Designing a nanobody against a Sinorhizobium XRE family transcriptional regulator

Target sequence, possibly one domain of the regulator: MNNTNTTSEVDVIIGSNIRRIREFSGVSKRGLAKAVGISWSQMKKCEDGARRISAGSLFAVARALNCSIDEFWRGIDPGEATLVLPARSDDAIMVARNFDRIPSPARRAAIANLIAALADGVALKSAAE

Starting nanobody sequence: QWQLVESGGGLVQAGGSLRLSCTASGFTVSEVLMGWYRQTAGNEREWVALIDPGVPPYYADSVKGRFTISRDNAKNTVYLQMNSLKPEDTAVYYCTAVEREDEDGGRHYWGQGTPVTVSS

Structure prediction before any mutation:
């Protein structure tokens, strides 16, 4: 199988954003690589979009450049998700808010079990469980 | 030789607005990574906003929604529009430009700074 780890357009944009912020911050590529714990060559590839950047490395870069990690995906259109989780109904939101306000863990557990049983059609777990 | 001259600083009341200007010579602002830093009393310089050709501007979290960086190519000038000013925005504001020299880094050029004071 050929180069299945070829970077994407998103990786190119992330790399260019990192380089831009690094350059504006007065941080050398060597200095950033050292702060992140990767080689100069690996940092260069990341900034050029030739190497994917792990989430851990992105966190370290944001810390080293003292910027929000969100700046690294500026210019990326998140687009419409192909898998969209259903929005919760107003009733479901109300239930969740009131659930969080119940101080007793035992009462929260009992209510959660009731909701699960009603959703699954199982009123009570048998004692054999 | 790359040179940057800031102007527009001064005294303004909290809630007010001020526009800083940075006029460049020796290069074309439309082609260069530029932006603004500020230095508050007792602190190191911090970046405020940057503008680079072909991408949307970047802002520090502390100024998002209040400050806008822009450029006027005809005047070879970069602006920082500062709205809803707060006393904590009091600082000396510096314009900077980055000349990309090699793969390892670039060279920063700095203006002289323009002081901004926001009174409560």
């Amino acid at each position: 199988m050929n180069n299945t780890n070829t970077t994407s357009e998103v990786d190119v944009i992330i790399g260019s954003n990192i380089r831009r912020i690094r350059e504006f911050s007065g941080v050398s590529k060597r200095g950033l690589a050292k702060a992140v714990g990767i080689s100069w060559s690996q940092m260069k590839k990341c900034e050029d979009g030739a190497r994917r950047i792990s989430a851990g490395s992105l966190f370290a870069v944001a810390r080293a450049l003292n910027c929000s990690i969100d700046e690294f995906w500026r210019g990326i259109d998140p687009g419409e998700a192909t898998l969209v989780l259903p929005a919760r109904s107003d009733d479901a939101i109300m239930v969740a808010r009131n659930f969080d306000r119940i101080p007793s863990p035992a009462r929260r557990a009992a209510i959660a079990n009731l909701i699960a049983a009603l959703a699954d059609g199982v009123a009570l777990k048998s004692a054999a469980e | 030789q790359w040179q940057l001259v800031e102007s527009g600083g001064g005294l303004v009341q909290a809630g007010g607005s001020l526009r800083l200007s940075c006029t460049a010579s020796g290069f074309t602002v439309s082609e260069v990574l530029m932006g603004w830093y500020r230095q508050t009393a007792g602190n190191e310089r911090e970046w405020v906003a940057l503008i680079d050709p072909g991408v949307p501007p970047y802002y520090a979290d502390s100024v998002k929604g209040r400050f806008t960086i822009s450029r006027d190519n005809a005047k070879n000038t970069v602006y920082l529009q500062m709205n809803s000013l707060k006393p904590e925005d009091t600082a000396v504001y510096y314009c900077t430009a980055v000349e990309r020299e090699d793969e390892d880094g670039g060279r920063h050029y700095w203006g002289q700074g323009t002081p901004v004071t926001v009174s409560s």

The site is mostly helical. The aromatic ring of target F24 lies among the binder's CDR and framework side chains, with the charged target residues R20, E23, E71 and R74 nearby. Binder CDR3 also reaches target K29 and W40.

All structures and binding effects here are computed, and none is measured. Numbering runs sequentially along each chain rather than following an antibody scheme, and residues belong to the binder unless marked as the target's. Each design is made from, and compared with, the reference: the best design so far, initially the starting nanobody.

1. In CDR2, Y58 hydrogen-bonds to target N17 and R20 and rests against target R20, I21, E71 and R74. Would Y58R tighten or loosen the grip on the target? Result: Loosen it, the prediction says. No reliable pose emerges. A positive side chain may be unwelcome between two target arginines.

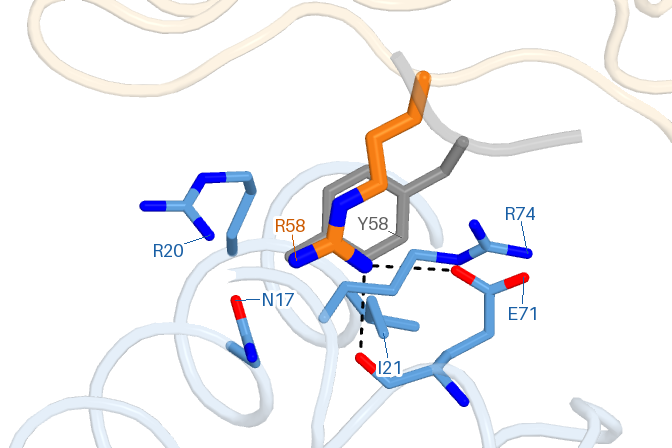
Y58R beside target N17, R20, I21, E71 and R74, with the old side chain gray, the new one orange and target residues blue. In every panel, a dashed line is a polar contact in that particular model; a bond that most other predictions lack is treated as absent in the text.

2. L33 in CDR1 lies against target R20 and F24. Is the L33V design at least as good as the reference? Result: No, it is predicted to fall far short. Its placement on the target is uncertain. Valine is still hydrophobic, but may be too short to fill leucine's space.

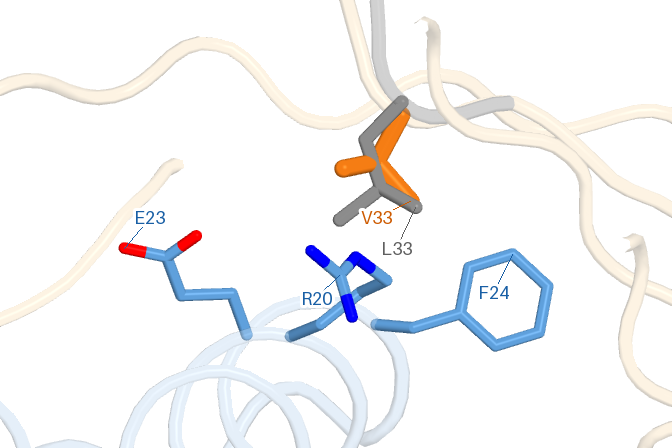
L33V with target R20, E23 and F24.

3. D104 in CDR3 hydrogen-bonds through its backbone to target R22 and K29, and through its side chain to target W40 and the backbone of target R30. Does D104P improve recognition of the target? Result: No, predicted recognition worsens. Proline only grazes target V27 and S28, and neighboring E103 loses its backbone hydrogen bond to target K29. Lacking both a carboxylate and a backbone NH, proline probably cannot sustain this polar network.

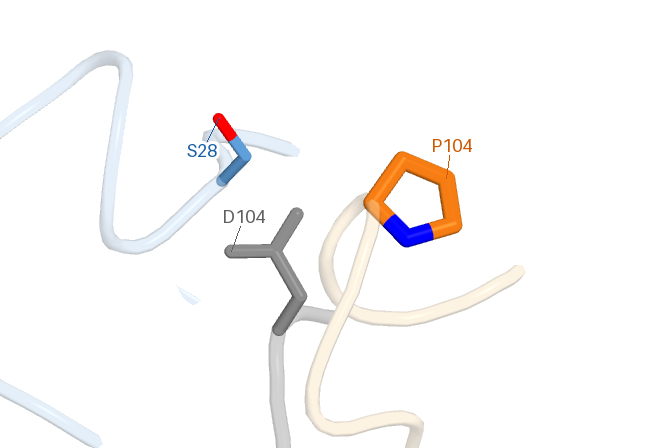
D104P near target S28, with the old binder laid onto the new pose.

4. R100 in CDR3 leans on target E23 and forms a salt bridge with it, but also sits near the positive target R20. Is R100S an upgrade for binding? Result: No, it is a predicted downgrade. The pose is unresolved. Losing the salt bridge plausibly costs more than easing the repulsion gains.

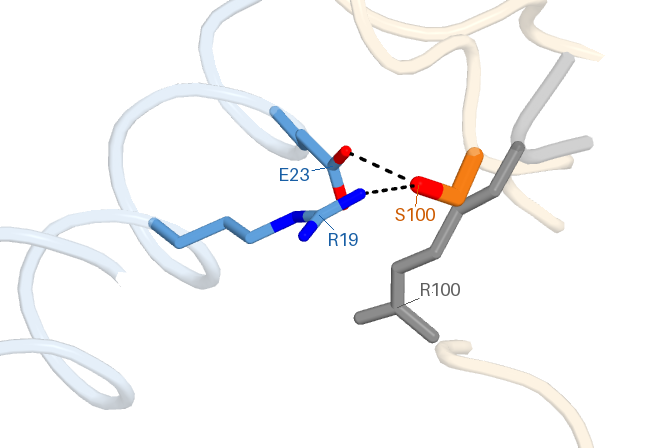
R100S with target R19 and E23.

5. P56 in CDR2 makes only glancing contact with target R74. Would P56E strengthen or weaken the grip? Result: Likely neither, by the prediction, so the reference stays. Glutamate also just brushes target R74, while E103 gains contact with target W40. No salt bridge forms at position 56, which may be too peripheral to exploit the opposite charge.

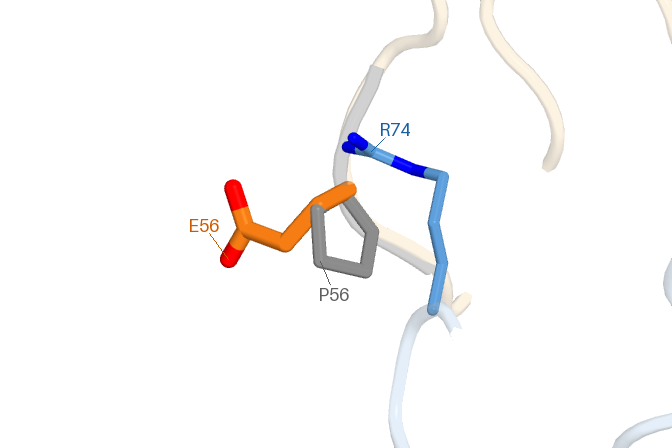
P56E with target R74.

6. G35 in CDR1 lies just within reach of target F24. Does G35I match or beat the reference? Result: No, its computed binding falls far below. No dependable pose is found. Glycine probably leaves room for the target's ring and the binder side chains around it, which isoleucine would crowd.

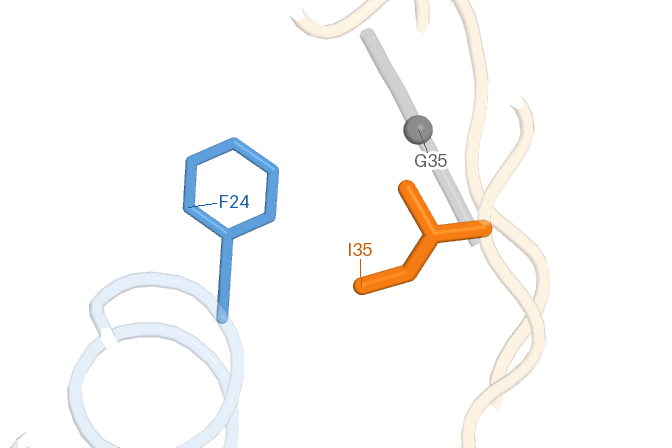
G35I with target F24.

7. P56L puts a larger hydrophobic side chain where proline skims target R74. Does it confer better recognition? Result: No, predicted recognition is essentially unaffected, and proline stays. Leucine scarcely meets target R74, though Y58 gains packing against target N17. As with glutamate, the side chain here seems to contribute little.

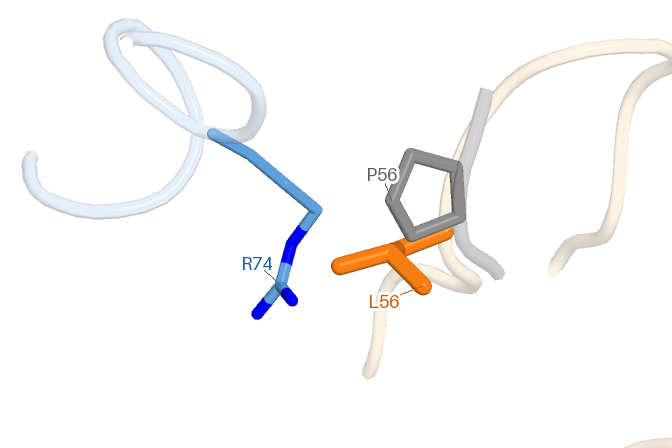
P56L with target R74.

8. Y58Q puts a flexible, neutral amide in place of the tyrosine that contacts target N17, R20, I21, E71 and R74. Is it an upgrade over the reference? Result: Yes, a predicted upgrade, and Y58Q is carried forward in the new reference. Glutamine hydrogen-bonds to target R20 and to both side chain and backbone of target E71, while resting on target R74. Elsewhere, P57 and D104 lose hydrogen bonds to target R74 and R30 respectively, and K64 approaches the like charge of target R74. An amide both donates and accepts hydrogen bonds, which may suit this mixed-charge patch enough to outweigh those costs.

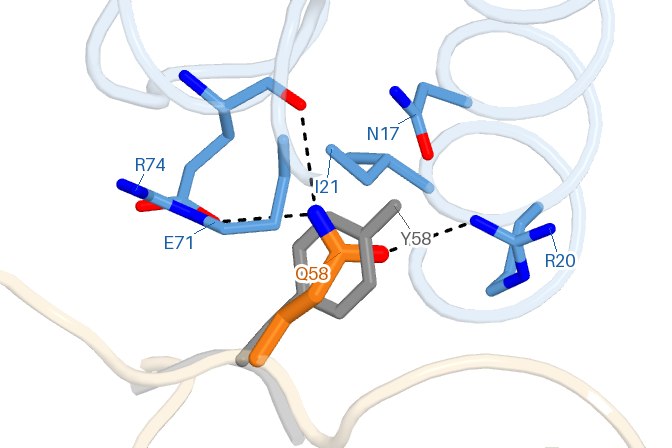
Y58Q with target N17, R20, I21, E71 and R74.

9. V98 in CDR3 sits against target E23 and F24. Would V98M tighten or loosen the hold? Result: Probably neither; predicted binding is similar, and valine stays. Methionine packs against target E23 alone, and R100 loses its own packing there. Meanwhile, framework Y37 gains contact with target S25, and W47 with target I21 and S25. The gains and losses may cancel.

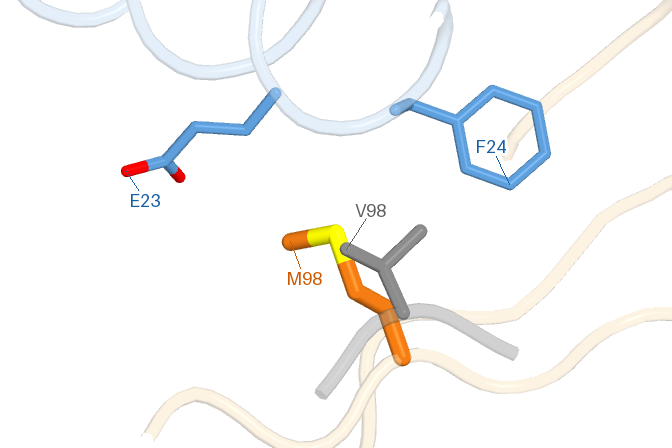
V98M with target E23 and F24.

10. L33W brings a bulky aromatic group to where leucine meets target R20 and F24. Does this design clear the bar set by the reference? Result: No, it misses by a wide predicted margin. The binder cannot be placed with confidence. Since the smaller valine also fares badly, this position appears to need a close fit in size and shape.

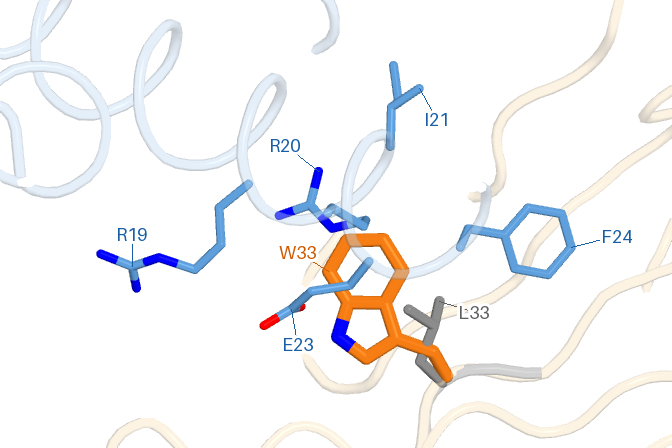
L33W laid onto the earlier design's pose, with target R19, R20, I21, E23 and F24.

11. Q58 hydrogen-bonds to target R20 and E71 and lies along target R74. Does Q58D improve recognition? Result: No, modelled recognition worsens. Aspartate forms a salt bridge with target R74, and P57 regains its backbone hydrogen bond there. However, glutamine's hydrogen bonds vanish, and the new negative charge sits near target E71. Together with Y58R, this suggests that either charge meets a repelling neighbor here.

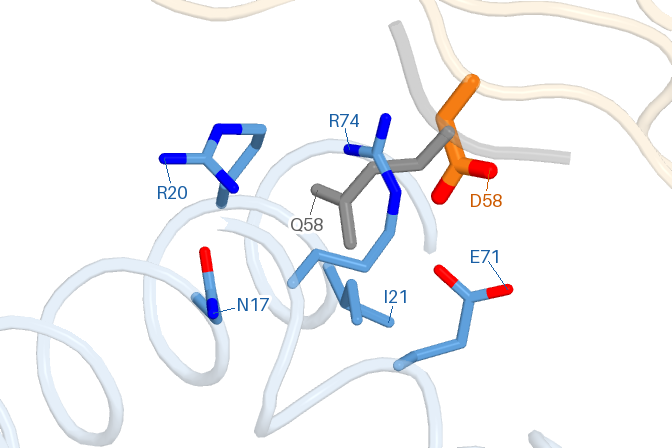
Q58D with target N17, R20, I21, E71 and R74.

12. Y59 in CDR2 has only marginal contact with target E71. Is Y59H a step up for binding? Result: No, it is a predicted step down. Histidine's contact is equally marginal, and framework D61 gains a hydrogen bond to target S68. The contacts do not explain the decline.

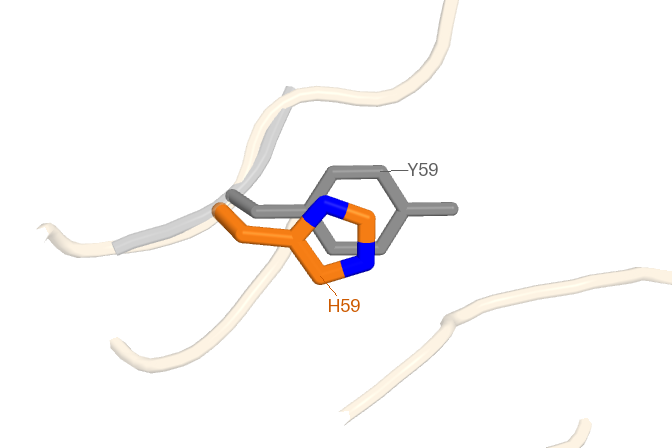
Y59H, with no target residue close enough to be drawn.

13. V98D introduces a carboxylate where valine touches target E23 and F24. Would it tighten or loosen the grip? Result: Loosen it greatly, as computed. No trustworthy pose results. Valine and methionine both supply nonpolar surface, whereas aspartate would probably repel target E23 and be poorly solvated beside the aromatic ring.

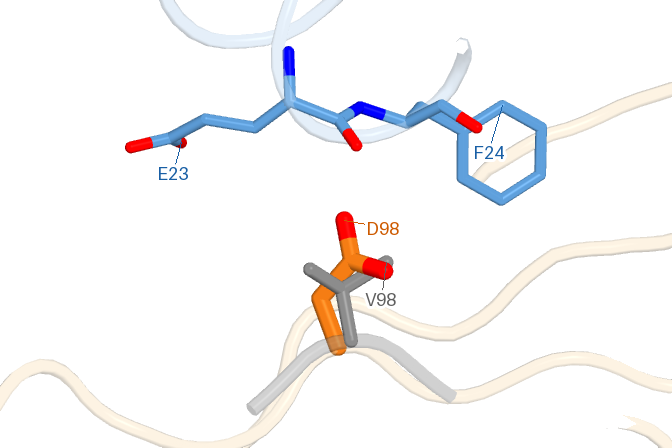
V98D laid onto the earlier design's pose, with target E23 and F24.

14. D52 in CDR2 nestles against target R20 in a salt bridge. Is D52Y at least the equal of the reference? Result: No, it is expected to bind far less well. Its binding geometry is unclear. Tyrosine removes the charge pairing and adds bulk, and either could be responsible.

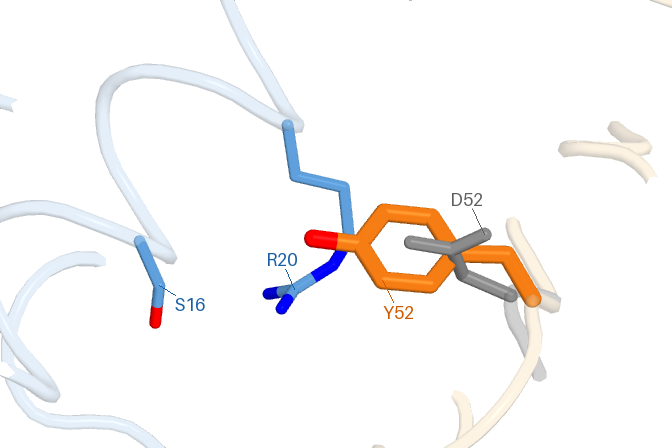
D52Y laid onto the earlier design's pose, with target S16 and R20.

15. G35F adds an aromatic ring where glycine lightly touches target F24. Does it confer improved recognition? Result: No, predicted recognition worsens sharply. There is no convincing pose to inspect. Like isoleucine, phenylalanine probably takes up space the interface needs.

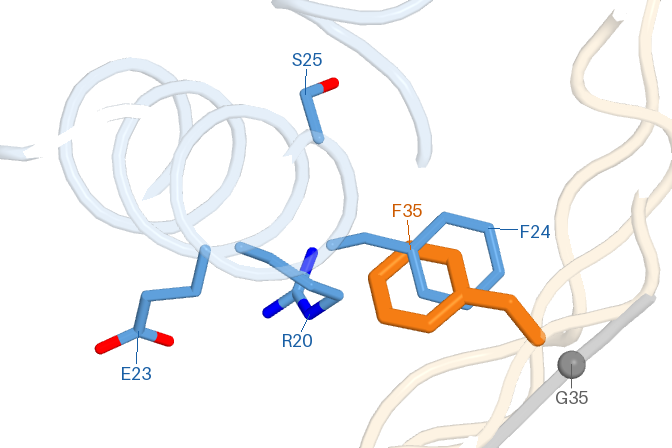
G35F laid onto the earlier design's pose, with target R20, E23, F24 and S25.

16. R100N swaps the arginine paired with target E23 for a shorter, neutral amide. Is it an upgrade? Result: No, it is a large predicted downgrade. The arrangement of the complex is uncertain. Asparagine and serine both lack arginine's reach and charge, a likely cause of both losses, though the contacts do not show why asparagine fares worse.

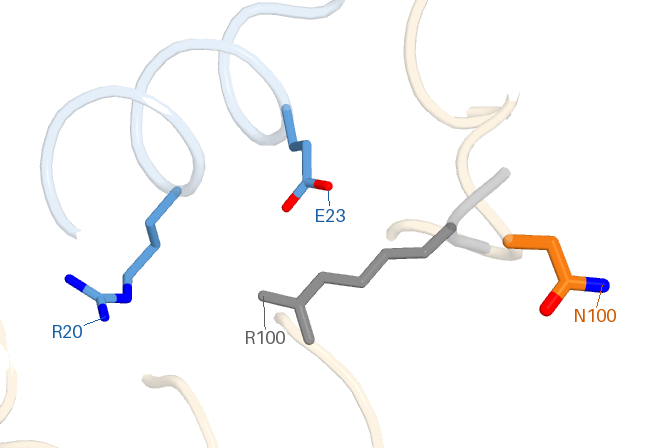
R100N laid onto the earlier design's pose, with target R20 and E23.

17. V55 in CDR2 rests against target R20. Would V55N tighten or loosen the grip? Result: Tighten it, by the prediction, and V55N joins the reference. Asparagine keeps the packing and adds a hydrogen bond to target R20. Its amide oxygen probably suits the arginine's charged end better than valine's methyl groups do.

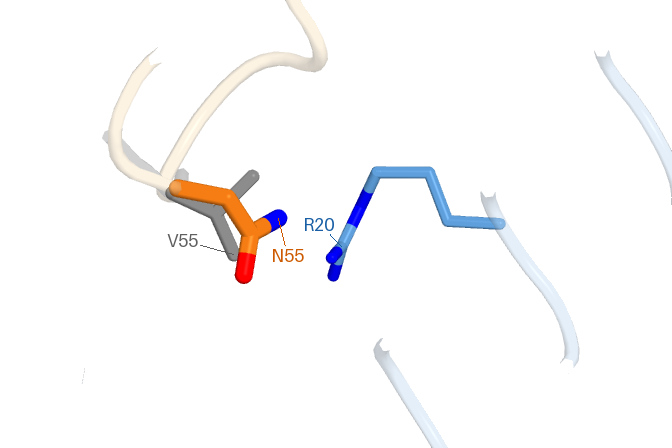
V55N with target R20.

The best design overall carries Y58Q and V55N. It is predicted to bind far better than the starting nanobody, with moderate confidence in the modelled interface.

Final sequence: QWQLVESGGGLVQAGGSLRLSCTASGFTVSEVLMGWYRQTAGNEREWVALIDPGNPPQYADSVKGRFTISRDNAKNTVYLQMNSLKPEDTAVYYCTAVEREDEDGGRHYWGQGTPVTVSS

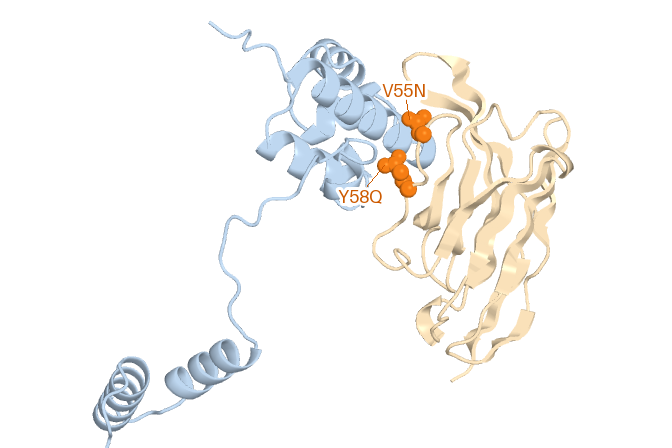
The final complex, with the target pale blue, the binder pale orange and the substituted side chains N55 and Q58 as orange spheres.

The predictions favor a binder that fits closely around target F24 and offers polar partners to the nearby charges. L33, Y37, W47, L50, T96, V98 and H108 surround that ring. Where tested, this region favors leucine at 33, glycine at 35 and a nonpolar valine or methionine at 98. Target R20 is best served by aspartate at 52 and neutral amides at 55 and 58, the latter also reaching target E71. In CDR3, arginine at 100 pairs with target E23, and aspartate at 104 engages target R22, K29, R30 and W40.

Position 56 tolerates glutamate or leucine without clear benefit. The predictions argue against bulk at 35, a smaller or much larger residue at 33, either charge at 58, histidine at 59, an acid at 98, proline at 104, and giving up the salt bridges at 52 and 100.